# Design review of a minibinder against TsaB

The target was bacterial TsaB, the tRNA (adenosine(37)-N6)-threonylcarbamoyltransferase complex dimerization subunit type 1.

Target sequence: MSTAEPLLLYIETSTEVCSVAISSSDVVLYRKIVREPKAHARIIAPMIEDLFKEVGFGIEKCDAVVVSEGPGSYTGLRVGVALAKGLCFASRKPLISVGSLDLLANLASDIVLSQKSSQEYSGVESIVPMIDARRMEVYTATYTKDAQRLTPVEALVVDENSFAVLLSKGVTLFCGDGSAKVSTIIDHPNAKFLSIDSIAEGMVKRAVTKFREGLFEDVAYFEPFYLKDFRAGVSKRGPLNMKSR

Starting binder sequence: MSPIQELVTLMFEIVRSYLKKNPNATKKELKEVLEEYIPDFKKEFPEISEDEIITLIAVVIILQ

In silico complex, binder last:
């Protein structure tokens, strides 16, 4: 059932930006992005219908549904995952998940390595995507400039010393909707900031790899990665290691 | 079956029953029919939020 050029549907609802896309292998065929806070449940289905209208086929032609697993907005993630699980169940399509920080790292890496913008971001050695987790907290992990993850995803209370070691070693690119907090407290010549949204196309590379490797989620019981809301409970109860994702 | 899968199955059954009696119903009508059940869906599936129910209604309608 694997194909050389899988048709994949992407759903990203981990932030206030709602994004859907369809790709043929690595090529995005069509995308839809809406920046309306607290509207995800009412707008995402029309967005998918518009997407299918534009490409001229429906879910029956898709080989899998890809969803951003989080971390991120609790209510946003529930909407996106329910949609993905509902579509997979009703259409008998497999489910793929991609981490929300992985997708931001991919988007940033593409910009860093692009010939058109390479001079502004020349010398970047590390990418640190950040998703707002309210107050002075962010969801974050550190990546190479090629978007290979170097640290576990964590909820971090940011202060002026949080990235001192990393910044002493080289140029670090902070990005995502959580990075504005960092820009207010870190003033270092190696700190660079990139304003990007969490959009579905950042999942394409990882999703195509997972599809070709047959790495699918359990459609019935898959849940968002609720890092902040469940961190103490997960660590106390240990047995959830079989579902850490 | 998970609660989401049970709810989607129930939604398809409601739509199928309605279409048997109303074979020319539009997608708009089918959506309105399912929306009238939202209080019942919430009662039967307390672990599923209203936003998730609205989203799942849309899944069922997309597939009509």

All structures and binding effects described here were computed, and none was measured.

## Helix 3 near target Ala41

The first candidate, Asp51Trp in the binder's third helix, scored far below the starting design. Both side chains rested against target Ala41, so the large indole found no additional partner while the carboxylate was given up. The contacts alone did not explain the size of the drop. The starting design remained the template, meaning the best design so far and the one on which the next mutation was made.

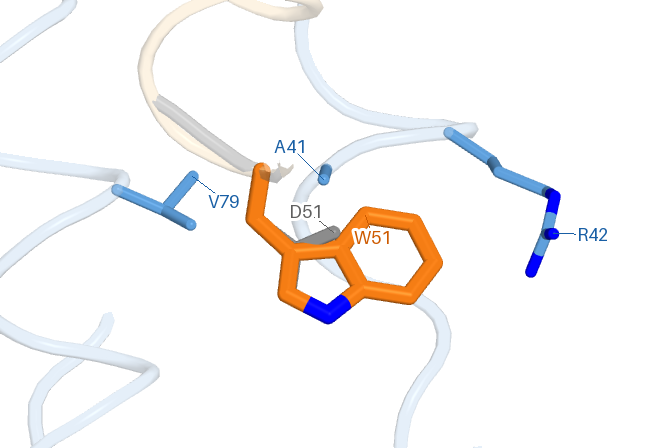
Asp51Trp near target Ala41, Arg42 and Val79, with the old binder laid onto the new pose, the old side chain in gray, the new one in orange and target residues in blue. Here and below, any dashes link polar atoms that lie close in one sampled model; the description keeps to bonds found in a majority of the models.

## Helix 1 at target Phe89 and Ala220

With Gln5Ile, in helix 1, predicted affinity decreased sharply. Glutamine had touched both target Phe89, on a helix, and target Ala220, in a loop, whereas isoleucine reached only Phe89. Binder Ser2 also lost its hydrogen bond to the Ala220 backbone and its contact with target Tyr221. Binder Leu56 settled against target Ala82, which apparently did not make up for the looser hold on the loop.

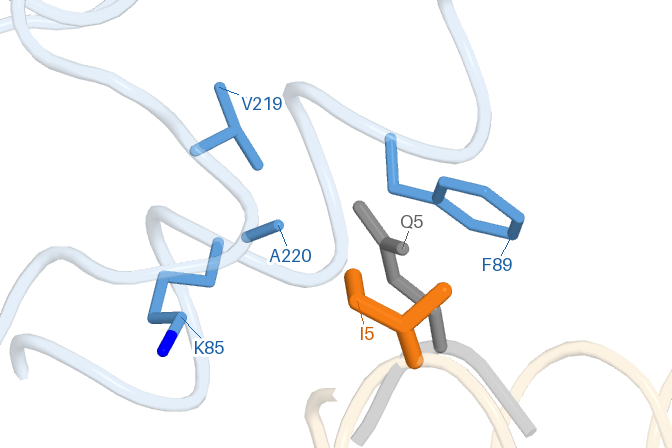
Gln5Ile with target Lys85, Phe89, Val219 and Ala220.

Gln5Gly made the modelled interaction much weaker. Without a side chain, the residue only grazed target Phe89 and no longer met Ala220. Binder Ser2 lost the same two contacts as before, and binder Val8 came away from Phe89. Glycine's flexibility may also have loosened the start of the helix.

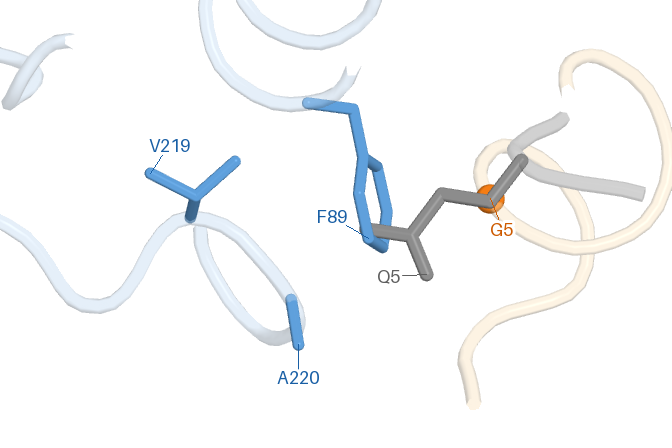
Gln5Gly with target Phe89, Val219 and Ala220.

## Helix 3 along target Arg78, Ala82 and Gly86

Computed binding went down steeply with Leu56Pro. Leucine had only brushed target Ala82 and Gly86, and the proline candidate could not be placed reliably on the target. Proline lacks the backbone NH needed for helical hydrogen bonding, so distortion of helix 3 was a likelier cause than the loss of those light contacts.

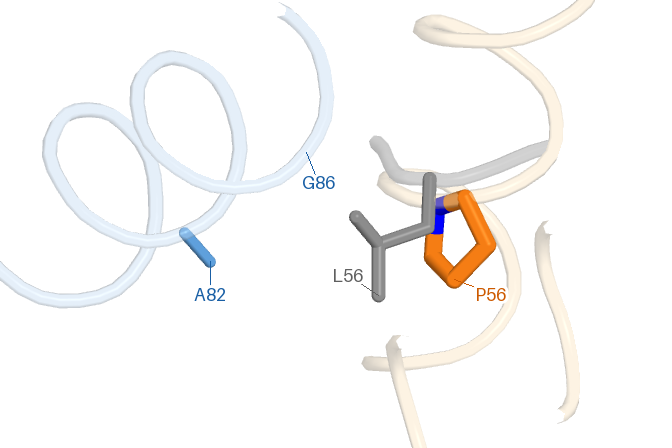
Leu56Pro with target Ala82 and Gly86.

Glu52Asp scored far below the template. Glutamate had lain against target Arg78 and Ala82 and formed a salt bridge with the arginine. The aspartate candidate gave no dependable bound structure to compare. Since aspartate keeps the charge but is one methylene shorter, the result suggested that reach mattered here, perhaps along with glutamate's greater preference for helices.

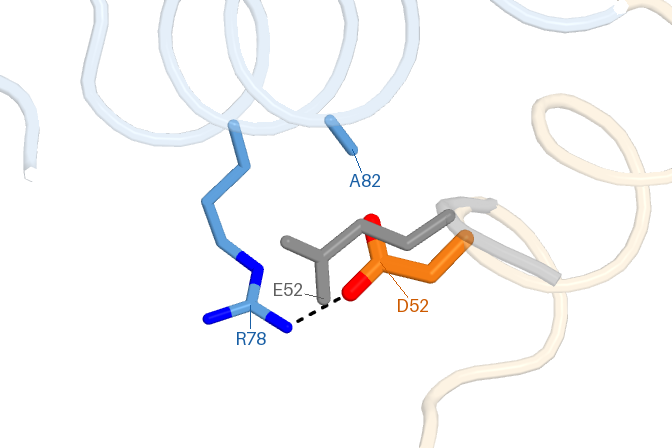
Glu52Asp with target Arg78 and Ala82.

## The binder's N-terminal end

Ser2Ala, in the loop before helix 1, left predicted affinity about the same. Alanine stayed against target Ala220 but gave up serine's hydrogen bond to that backbone and its contact with target Tyr221. Elsewhere, binder Ile54 met target Ala41. The serine's extra contacts therefore seemed dispensable, and their loss probably did not account for the results at position 5. The template kept Ser2.

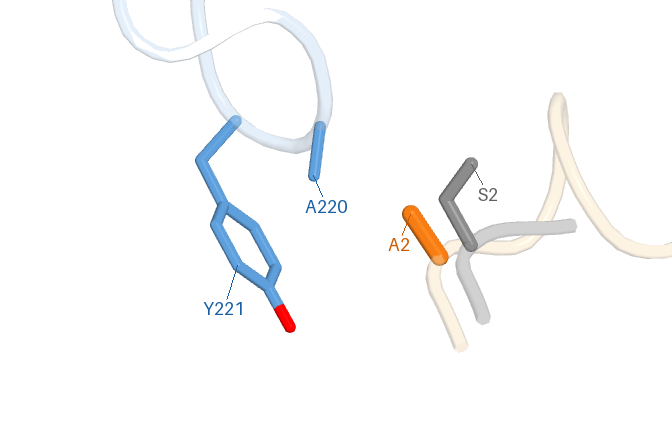
Ser2Ala with target Ala220 and Tyr221.

Predicted affinity increased with Glu6Lys, in helix 1, and this candidate became the template. Neither side chain made a lasting contact with the target, so no direct interaction explained the gain. Reversing one charge on an acidic binder may have improved its overall electrostatics.

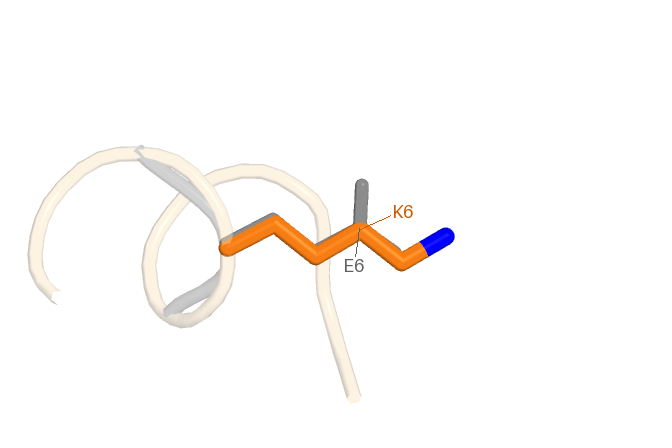
Glu6Lys, with no target residue close enough to be drawn.

## The middle and end of helix 3

Leu63Phe made the modelled interaction stronger and was carried forward with Lys6. At the end of helix 3, leucine had touched only target Ala90, while phenylalanine also reached target Ile59 and Ser91. The larger nonpolar side chain appeared to cover this patch more fully, outweighing a lost contact between binder Ile62 and target Ala45.

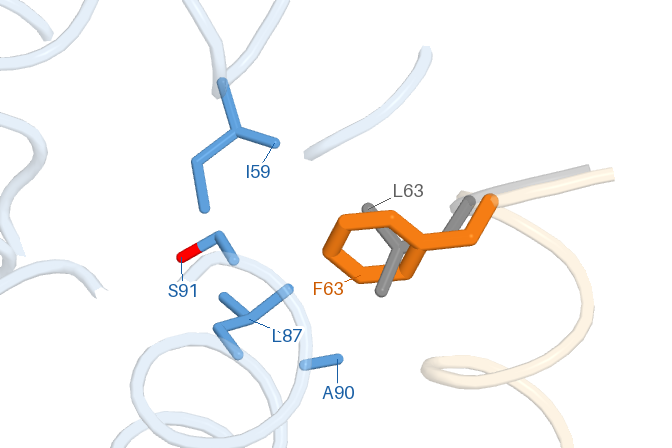
Leu63Phe with target Ile59, Leu87, Ala90 and Ser91.

Phe63Met scored about level with the new template. Methionine met the same target residues, Ile59, Ala90 and Ser91, and binder Ile62 picked up target Ala45 and Ile48. An aromatic ring thus seemed unnecessary, provided that a hydrophobic side chain could span the patch. Phe63 stayed in place.

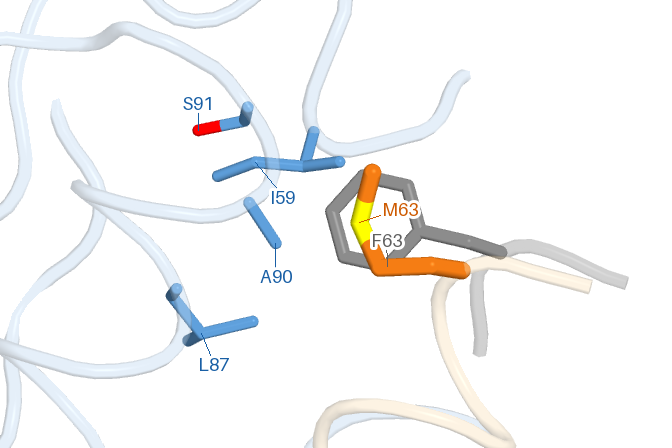
Phe63Met with target Ile59, Leu87, Ala90 and Ser91.

With Leu56Met, computed binding went down. Methionine pressed against target Ala82 and Gly86, which leucine had only skimmed, but binder Ile62 lost contact with target Glu49. Small residues such as alanine and glycine let helices approach closely, and a longer side chain here may have shifted how helix 3 sat.

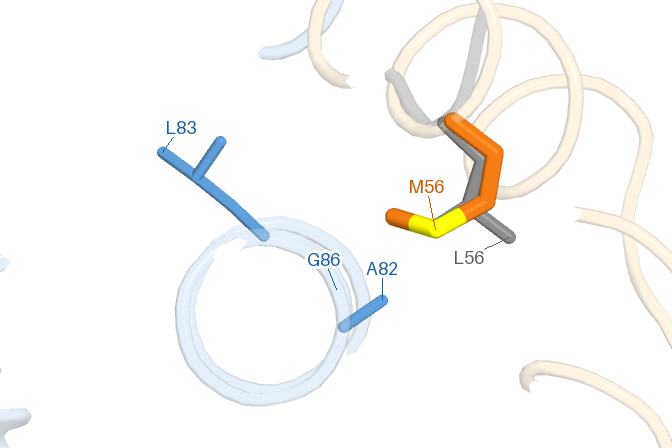
Leu56Met with target Ala82, Leu83 and Gly86.

## The loop before helix 3

Pro46Val made no appreciable difference to predicted affinity and was not kept. Neither residue engaged the target consistently, and the only contact lost was between binder Met1 and target Phe89. The loop apparently did not depend on proline's rigidity.

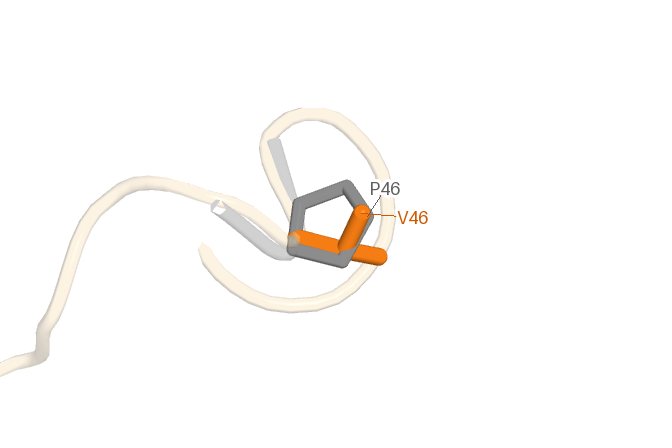
Pro46Val, with no target residue near enough to be shown.

## Helix 1 along target Phe89 and Ala90

Gln5Ala decreased predicted affinity by a wide margin. Alanine retained target Phe89 but not Ala220, and binder Ser2 again lost its hydrogen bond and its contact with target Tyr221. Binder Ile62 gained target Ile48. Because alanine suits helices well, poor helix formation could hardly be the common problem at this position.

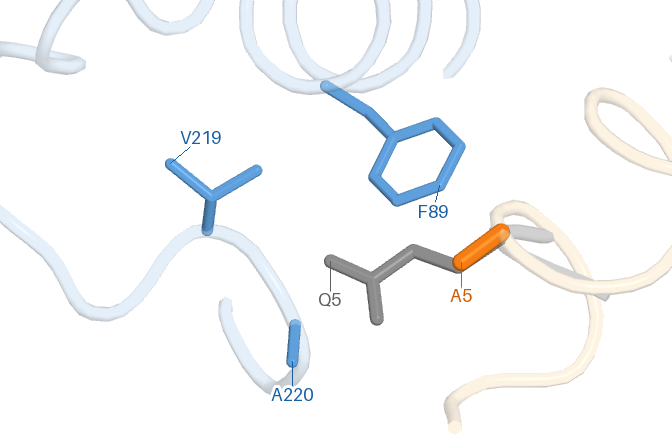
Gln5Ala with target Phe89, Val219 and Ala220.

The modelled interaction also got much weaker with Gln5Val. Valine touched target Phe89 and missed Ala220. Binder Met1 left Phe89 and Ser2 left target Tyr221, while binder Leu56 and Phe63 gained target Ala82 and Leu87, respectively. This time the Ser2 hydrogen bond survived, further evidence that it was not the deciding contact.

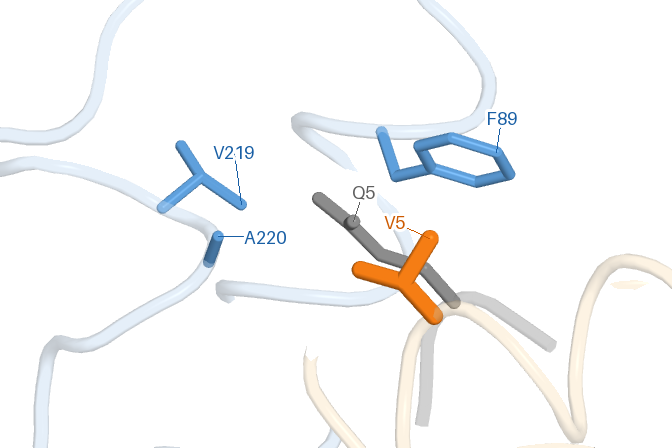
Gln5Val with target Phe89, Val219 and Ala220.

Gln5Arg scored below the template, though the drop was smaller than for the other mutations at this position. Arginine also met target Phe89 without Ala220. Binder Ile4 gained Phe89 as Met1 lost it, and binder Ser2 lost both its hydrogen bond and target Tyr221. A long side chain with a polar end may have partly imitated glutamine. Every replacement had lost the direct contact with Ala220, suggesting that glutamine's value lay in bridging the target's helix and loop.

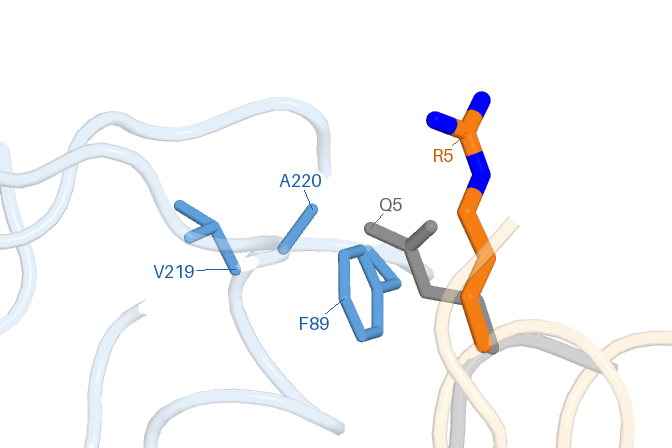
Gln5Arg with target Phe89, Val219 and Ala220.

Further along helix 1, computed binding went down sharply with Phe12Val. Phenylalanine had rested on target Ala90, whereas valine held no steady contact, and binder Met1 came off target Phe89. Valine was probably too short to cross the gap, and removing the ring may also have disturbed the binder's own packing.

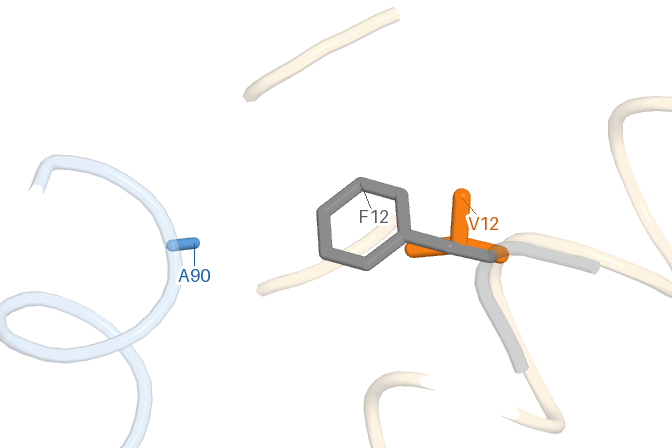
Phe12Val with target Ala90.

## Helix 3 facing target Ala41 and Ala45

Ala58Gly increased predicted affinity and joined Lys6 and Phe63 in the template. Alanine and glycine both made only glancing contact with target Ala45, and the differences appeared elsewhere. Binder Lys27, in helix 2, formed a salt bridge with target Glu49, and binder Ile62 gained target Ala45 and Ile48. Glycine usually costs helix stability, but removing the methyl group may have let the binder settle better against this target helix.

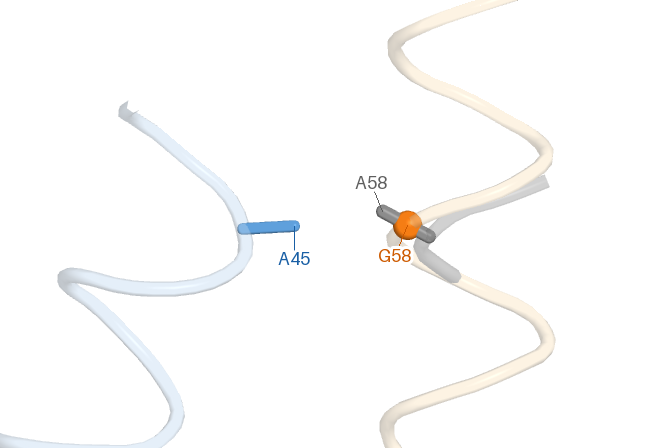
Ala58Gly with target Ala45.

With Asp51Val, the modelled interaction was essentially unchanged, and the template kept aspartate. Valine exchanged the contact with target Ala41 for contacts with target Thr75 and Val79. A negative charge thus appeared optional here. Bulk was the more plausible trouble with tryptophan, although the two mutations were made on different templates.

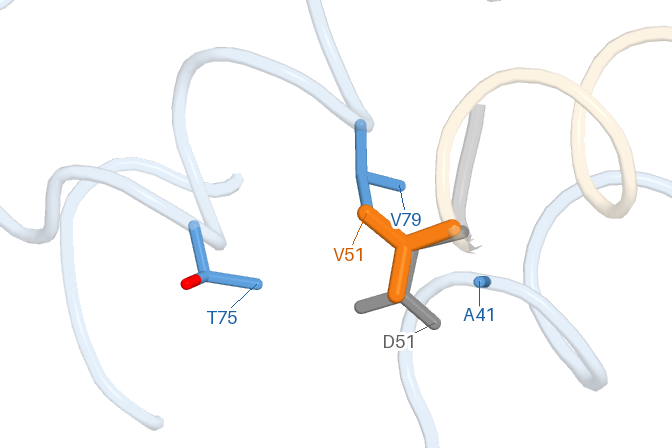
Asp51Val with target Ala41, Thr75 and Val79.

## The interface as a whole

The best design combined Glu6Lys, Ala58Gly and Leu63Phe. It scored far above the starting design, and its interface was predicted with confidence.

Final binder sequence: MSPIQKLVTLMFEIVRSYLKKNPNATKKELKEVLEEYIPDFKKEFPEISEDEIITLIGVVIIFQ

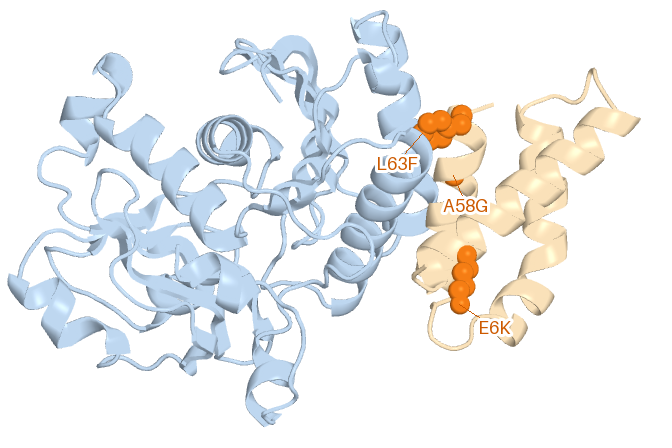
The whole final complex, with the target in pale blue, the binder in pale orange and the side chains that differ from the start as orange spheres.

The predictions favored a binder that laid helices 1 and 3 over the target's helical stretch from Arg78 to Ser91. On helix 1, they preferred glutamine at position 5, spanning target Phe89 and Ala220, and the large ring of Phe12 on target Ala90. On helix 3, they preferred Glu52 paired with target Arg78, leucine at 56, glycine at 58 opposite target Ala45, and phenylalanine or methionine at 63 to reach target Ile59. Away from the contact surface, lysine was favored over glutamate at binder position 6.

Other contacts in the final model came from positions that were never varied. Binder Thr55 lay on target Leu83, binder Val59 on target Leu83, Gly86 and Leu87, and binder Ile62 on target Ala45, Ile48 and Glu49. Binder Lys27 paired with target Glu49, and binder Glu47 made a backbone hydrogen bond to target Arg78.

The predictions tolerated alanine at binder position 2 and valine at 46 or 51. They argued against replacing Gln5, shortening Phe12 or Glu52, placing tryptophan at 51, or putting proline or methionine at 56.